Design review of a nanobody against a Nitrospira DUF1801 protein

The target is a DUF1801 domain-containing protein from Nitrospira sp.: MSVADYASRIRSAILETPHVVSHSLGYEDRPPVAGIIKGAATFADGAILHFKDYLQLNPNAIRLKYAYHYVTATGSLIFRYDNARDPAARDLPTYPHHRHSHTGLEASSGPPLSEVLREAAALVKRP

The starting nanobody, numbered sequentially and not by an antibody scheme: EVQLVESGGGLVQPGGSLRLSCAASGFTLNRDYTIGWVRRAPGKGEELVARINLRDGSTSYADSVKGRFTISADISKNTAYLQMNSLRVEDTAVYYCAKDFGFGGFFAGDFDYWGQGTLVTVSS

The two are predicted to dock like this:
């Protein structure tokens, strides 16, 4: 799988996500076997999901590093999923995977971006 | 093994200065990385206070520290720094040095490897 193939699947996931009014998506090959994905999806209430994946592509895509940040139009954090080797997450059973929210830091399965997009969409405030 | 080691924390009076260092070991800092300083204090959550893009030297700062803190890096010494001036009680926190994978660190979660942290206490 190439980084372009992975990016195409992400683009499809964004287009299938309700309440997305605009998006950006870029990618970069890091030969021989790595790739980087970067972008954002803006939702109808002005909230923005920023996403970044650093991939190992041989033979299948593995997310070596990811960060998915869902913020309000004013920049306040709604949630963040990431697998940073953050010392505050060290004692979680899912380390290095974790989730941040207004209630703090919690265990996370490390969901794929398509699932996080759906979670973000479900939180969109009705006008 | 890949490590970032912070030093230079301690107890300082309001209005004072500290210089934090972040030494990289097990890898070499290069132009592909962004280095950031993240702080955490009880009841205040986390804040990315400063970042530096090693490719072009560009920096950005949280509004809470702008004008008082300066981030820098010396690639030849494999070390990044945070100069903290005009310190205030609200700057009391554990300060972590962190690096990204080279796609720009805008949020604390964008950084992959973190140090163990160094405590800065600003108190009369």

All structures and mutation effects here are computed predictions, with none measured by experiment.

The first design makes G104V and F107D in the nanobody's CDR3 loop. G104 only grazes target K52, while F107 rests against target H50 and H69. The pair is predicted to bind much more weakly and has no reliable bound structure. A short, charged aspartate probably cannot replace a ring against the histidines, though the valine may also contribute.

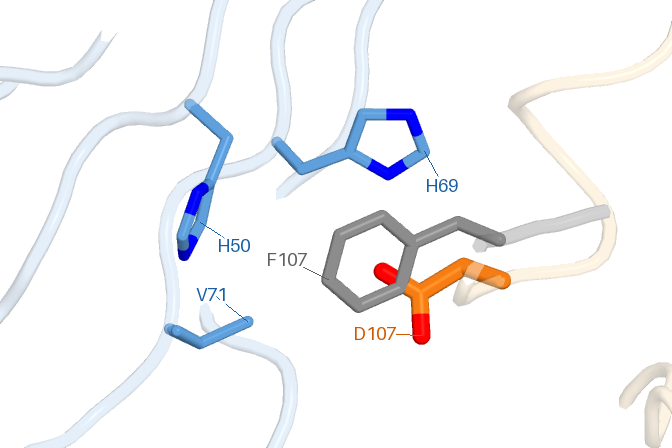
F107D on the earlier pose, with the old side chain gray, the new one orange and target H50, H69 and V71 blue. Here and below, any dashes link polar atoms that lie close in one sampled model; the text follows the consensus of the predictions, so the two can differ.

G104D and G105K, again made on the starting nanobody, replace two glycines, the second of which has no consistent target contact. They are predicted to destabilize the complex and leave its geometry uncertain. With so little contact to lose, the cost may lie in the loop's shape.

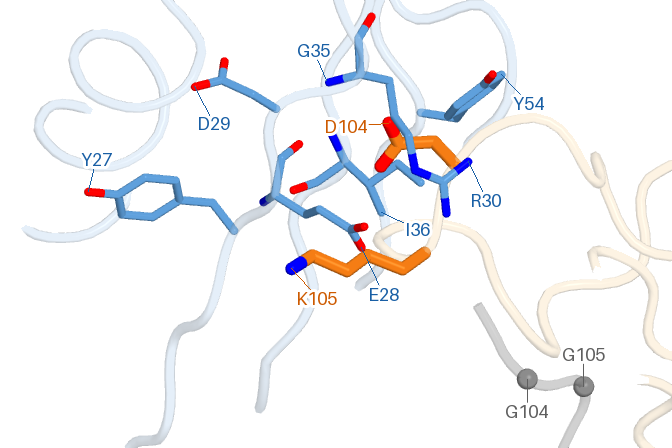
G104D and G105K on the earlier pose, near target E28, R30, I36 and Y54.

Next come G109L and F111M. The G109 backbone hydrogen-bonds to target K65, and F111 brushes target K65 and A84. This design is predicted to bind far more weakly and cannot be placed with confidence. Leucine may crowd a spot where the backbone approaches the target.

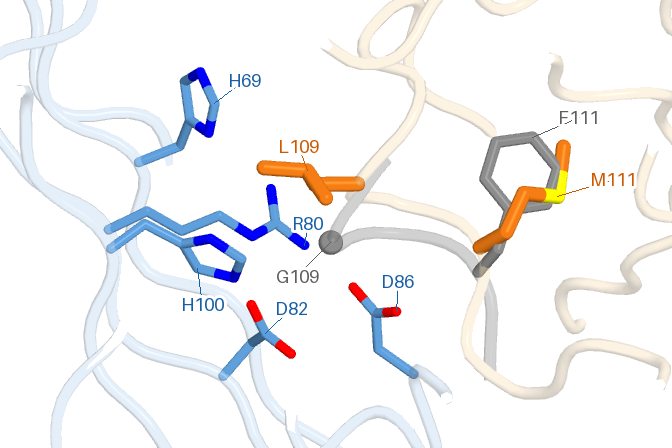
G109L and F111M beside target H69, R80 and D82.

F101A removes a ring that lies against target Y54 and K65, and G109D alters the glycine bonded to that lysine. Together they are predicted to destabilize the complex greatly, with no dependable pose. Lost packing and lost backbone freedom are both plausible causes.

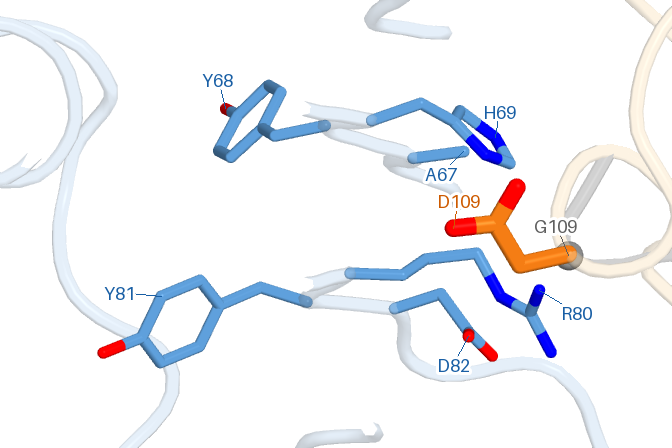
G109D on the earlier pose, near target A67, H69, R80 and D82.

F101Y and F107Y each add a hydroxyl, one to the ring on target Y54 and K65, the other to the ring on target H50 and H69. The nanobody is predicted to bind more weakly. Its placement is too uncertain for contacts to explain why.

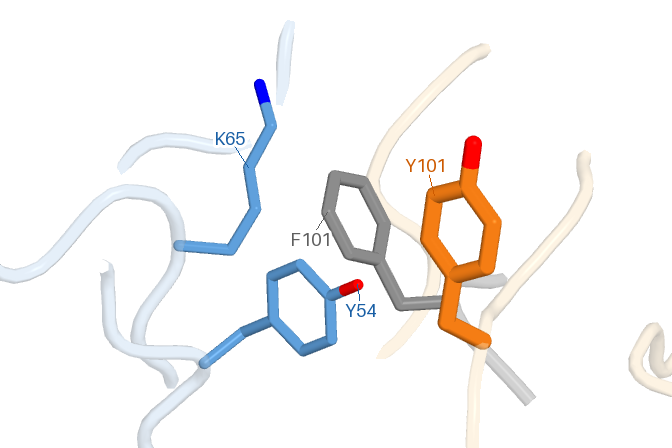
F101Y beside target Y54 and K65.

F101I changes the ring on target Y54 and K65 again, now with F111D at the light contact with target K65 and A84. Much weaker binding is predicted, and no clear pose emerges. F111 may support the loop in a way aspartate cannot, but the two effects are not separated.

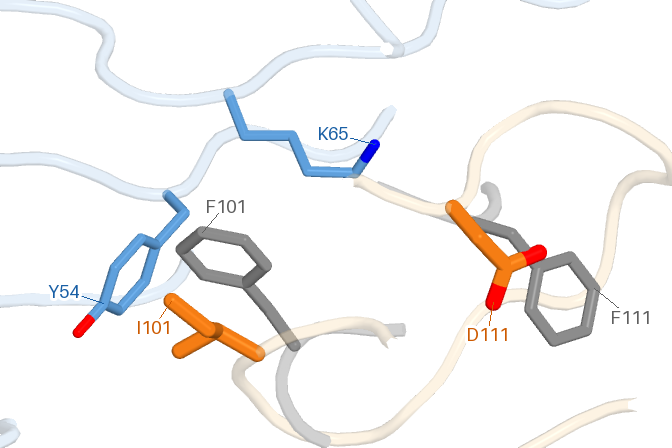
F101I and F111D with target Y54 and K65.

F103Q and F107S exchange two rings for polar groups. F103 sits against target I36 and K52, its backbone bonded to target K38, and F107 covers the target's histidine pair. The mutations are predicted to destabilize the complex severely. No trustworthy structure results, but lost packing is a likely cause.

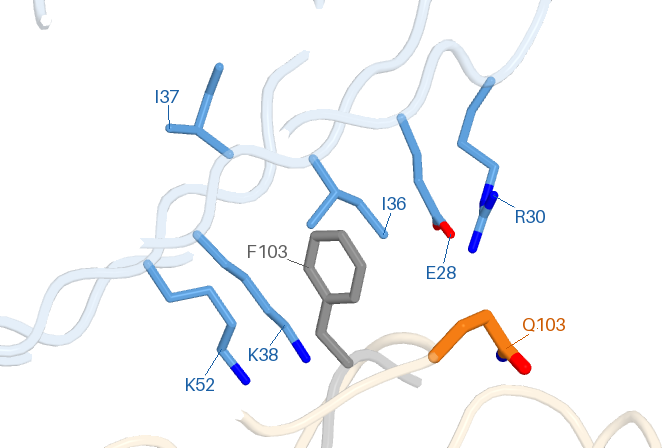
F103Q among target R30, I36, K38 and K52.

F101M and F103Y alter the residues lying on target Y54 and K65 and on target I36 and K52, respectively. This design is predicted to bind more tightly and becomes the best design so far. M101 retains both partners, while Y103 keeps the old contacts and also reaches target Y54 and K65. The nanobody's G102 gains a backbone hydrogen bond to target R30. Flexible methionine may let the neighboring ring settle more fully.

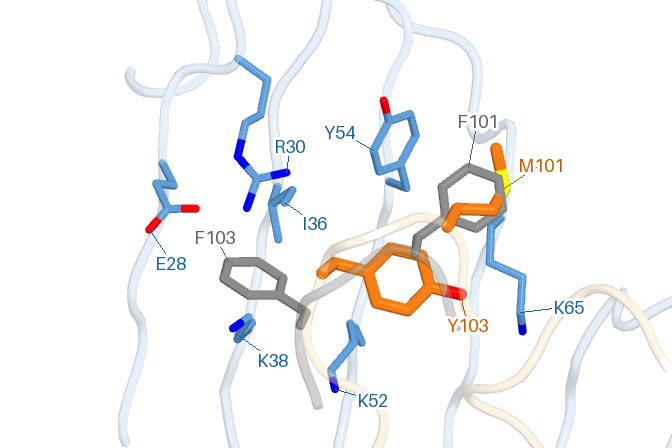
F101M and F103Y with target R30, I36, K38, K52, Y54 and K65.

On that background, F106E replaces a ring that scarcely meets target K52, and F107R replaces the one on target H50 and H69. The pair is predicted to stabilize the complex, and both mutations are carried forward. E106 forms a salt bridge with target K52, while R107 preserves the histidine packing and adds a hydrogen bond to target H50. Either could help, since an acid complements lysine and arginine offers a flat face along with hydrogen-bond donors.

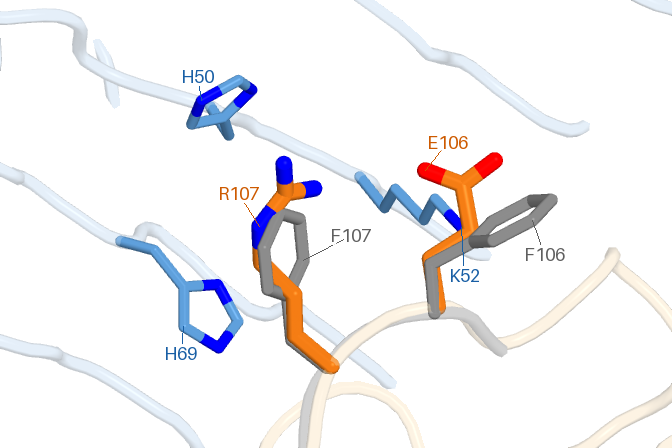
F106E and F107R beside target H50, K52 and H69.

D112L and Y113A change the end of CDR3. D112 leans on target K65 and holds target R85 through a salt bridge and a hydrogen bond between backbones, while Y113 lies along that arginine. This design is predicted to bind far more weakly and has no settled pose, probably because both side chains holding the arginine are gone.

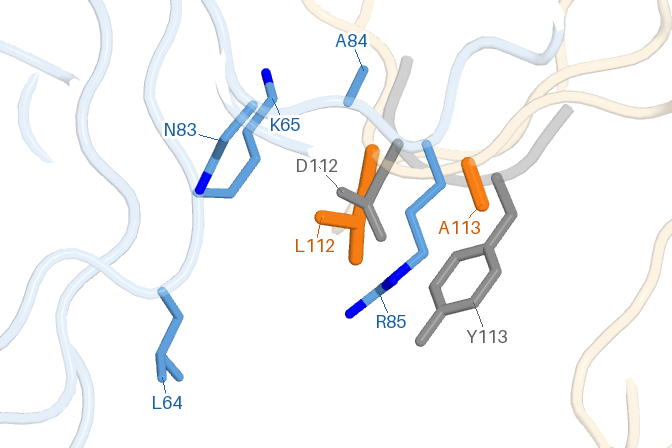
D112L and Y113A near target K65, A84 and R85.

G109N changes the glycine bonded to target K65, and D110K reverses a charge that packs and pairs with target K52. Strong destabilization of the complex is predicted, without a reliable structure. Repulsion between the lysines is plausible, as is a need for glycine at nanobody position 109.

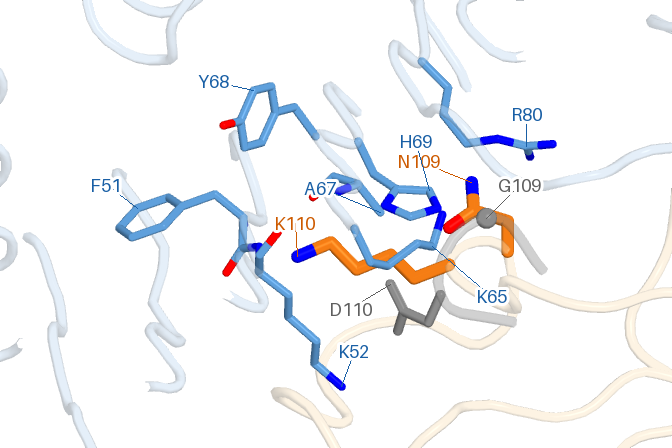
G109N and D110K on the earlier pose, near target K52, K65 and H69.

Y103F is then paired with R107Y. In the best design so far, Y103 touches target I36, K38, K52, D53, Y54 and K65, and R107 engages target H50 and H69. Predicted binding is about unchanged, so neither mutation is kept. F103 shifts toward target Y66 and A67, and Y107 retains only target H69. Nanobody D100 gains a salt bridge to target K65 as several backbone bonds rearrange, so gains may offset losses.

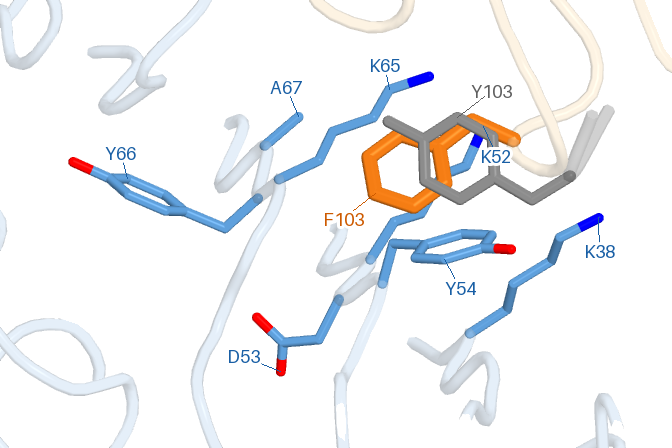
Y103F among target K52, Y54, K65, Y66 and A67.

Another design combines the same Y103F with M101E, at the methionine resting on target Y54 and K65. It is predicted to leave the complex about as stable and is not adopted. E101 trades that packing for a backbone bond to target K65, while the F103 shift and the nanobody's D100 salt bridge recur. The shared mutation may favor an alternative, comparable loop arrangement.

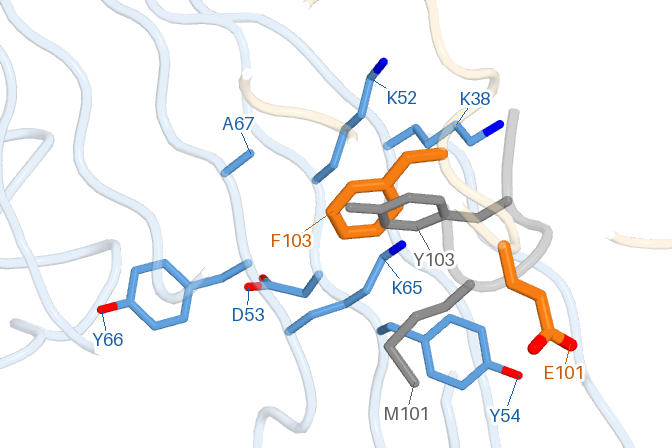
M101E and Y103F with target K38, K52, Y54 and K65.

R107T shortens the side chain on target H50 and H69, and F111P replaces the ring skimming target K65 and A84. The nanobody is predicted to bind much more weakly, with no well-defined placement. Threonine may not span the histidines, and proline may distort the loop.

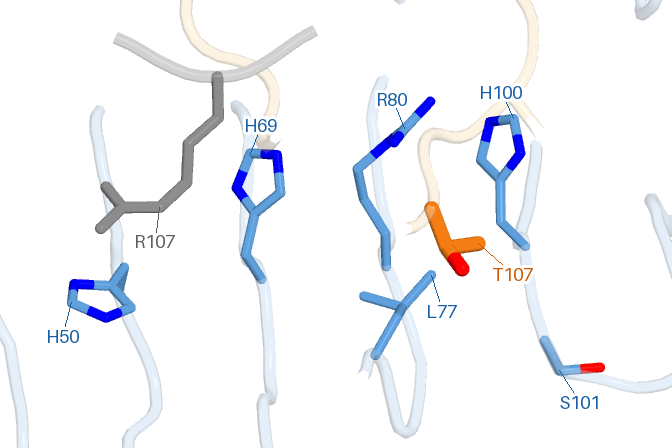
R107T on the earlier pose, near target H50, H69 and R80.

Y103I replaces the ring spread across target I36, K52, D53, Y54 and K65, while A108V enlarges a residue just reaching target R80. These mutations are predicted to stabilize the complex, and both join the best design so far. I103 keeps the packing with target I36, K52 and Y54 and the backbone bond to target K38. V108 now presses against target R80, and nanobody G109 and F111 gain backbone bonds to target H69 and K65, respectively. Together, the branched side chains may seat the loop more closely.

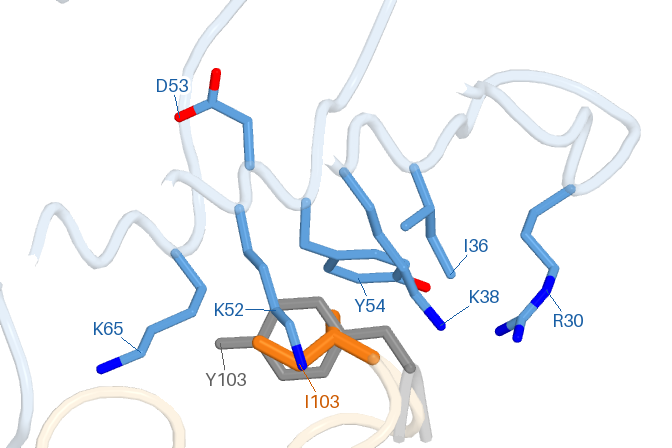
Y103I among target I36, K38, K52 and Y54.

G104E and G109K put charges on two glycines whose backbones now bond to target K52 and to target K65 and H69, respectively. This design is predicted to bind far more weakly and lacks a credible pose. As before, these positions may need glycine's small size or flexibility.

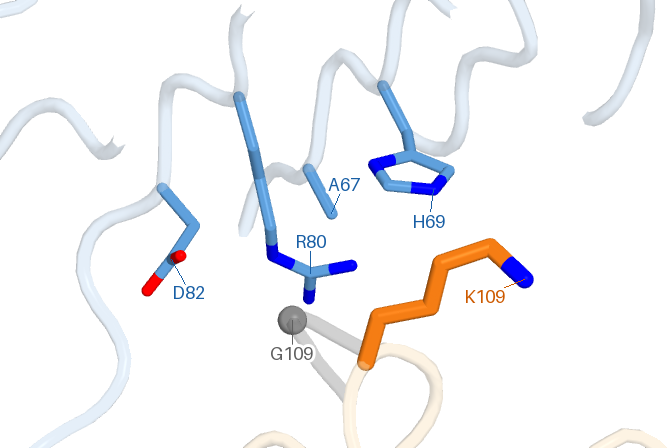
G109K beside target A67, H69, R80 and D82.

R107K changes the arginine on the target's histidine pair, and D110T removes an acid paired with target K52. Weaker binding is predicted. K107 still lies on both histidines but loses the hydrogen bond to target H50, and T110 makes only glancing contacts. The backbone bond of nanobody I103 also moves from target K38 to K52. The lost polar contacts probably account for the decline.

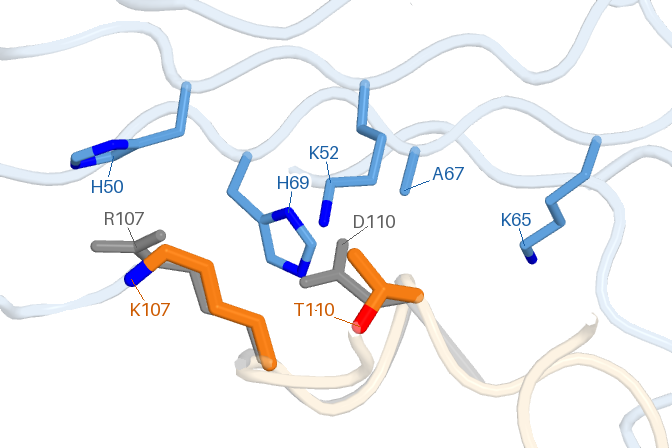
R107K and D110T with target H50, K52, K65 and H69.

G102M alters the glycine bonded to target R30, and I103R replaces the side chain on target I36, K52 and Y54. They are predicted to destabilize the complex greatly. M102 takes over that patch, while R103 pairs with target E28 but sits near the like charge of target R30. Nanobody E106 switches from target K52 to K38, nanobody F111 loses its backbone bond, and nanobody D112 loses its salt bridge. The loop appears to be pulled out of register.

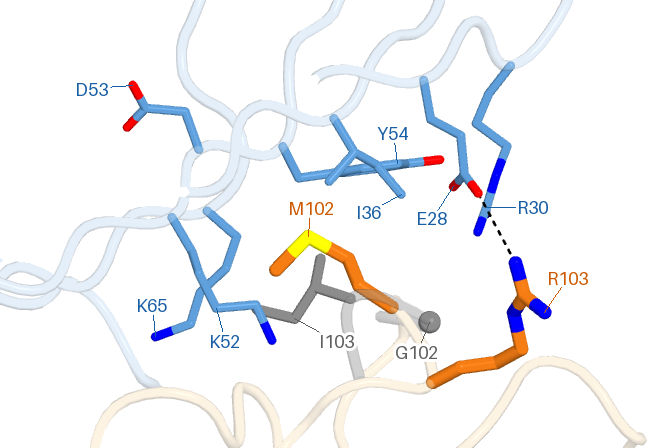
G102M and I103R with the old nanobody laid onto the new pose, near target E28, R30, I36, K52 and Y54.

The best design overall carries F101M, F103I, F106E, F107R and A108V. It has a confidently modelled interface and is predicted to bind much more tightly than the starting nanobody.

Its sequence: EVQLVESGGGLVQPGGSLRLSCAASGFTLNRDYTIGWVRRAPGKGEELVARINLRDGSTSYADSVKGRFTISADISKNTAYLQMNSLRVEDTAVYYCAKDMGIGGERVGDFDYWGQGTLVTVSS

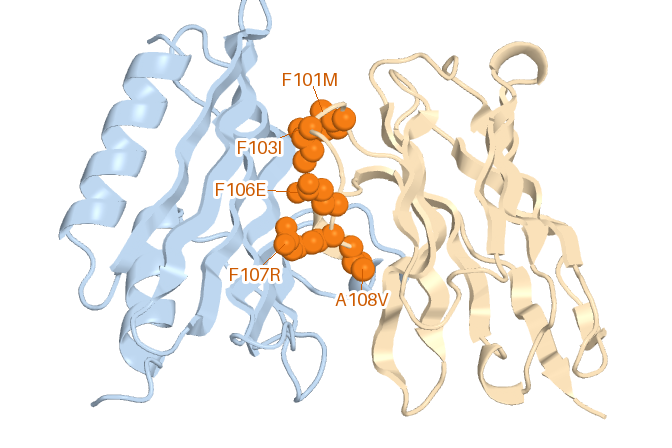
The final complex, with the target pale blue, the nanobody pale orange and the mutated side chains as orange spheres.

Against this target, the predictions favor a CDR3 that combines nonpolar packing with acids facing basic residues. In the best design, nanobody M101 and I103 cover target I36, K52, Y54 and K65, and nanobody V108 meets target R80. Acids at nanobody positions 106 and 110 pair with target K52, while nanobody D112 and Y113 hold target R85. Target H50 and H69 appear to suit a large, flat side chain at nanobody position 107, with arginine adding a hydrogen bond. Framework residues R40, E46, Y96 and W114 contact target R80, D86 and P87, but remain untested.

The predictions also favor keeping nanobody G102, G104, G109 and F111, whose backbones bond to the target. They disfavor short polar residues at nanobody position 107, glutamine or arginine at 103, and loss of the acids at 110 and 112. Because every design changes two residues at once, each of these preferences is an inference from paired mutations.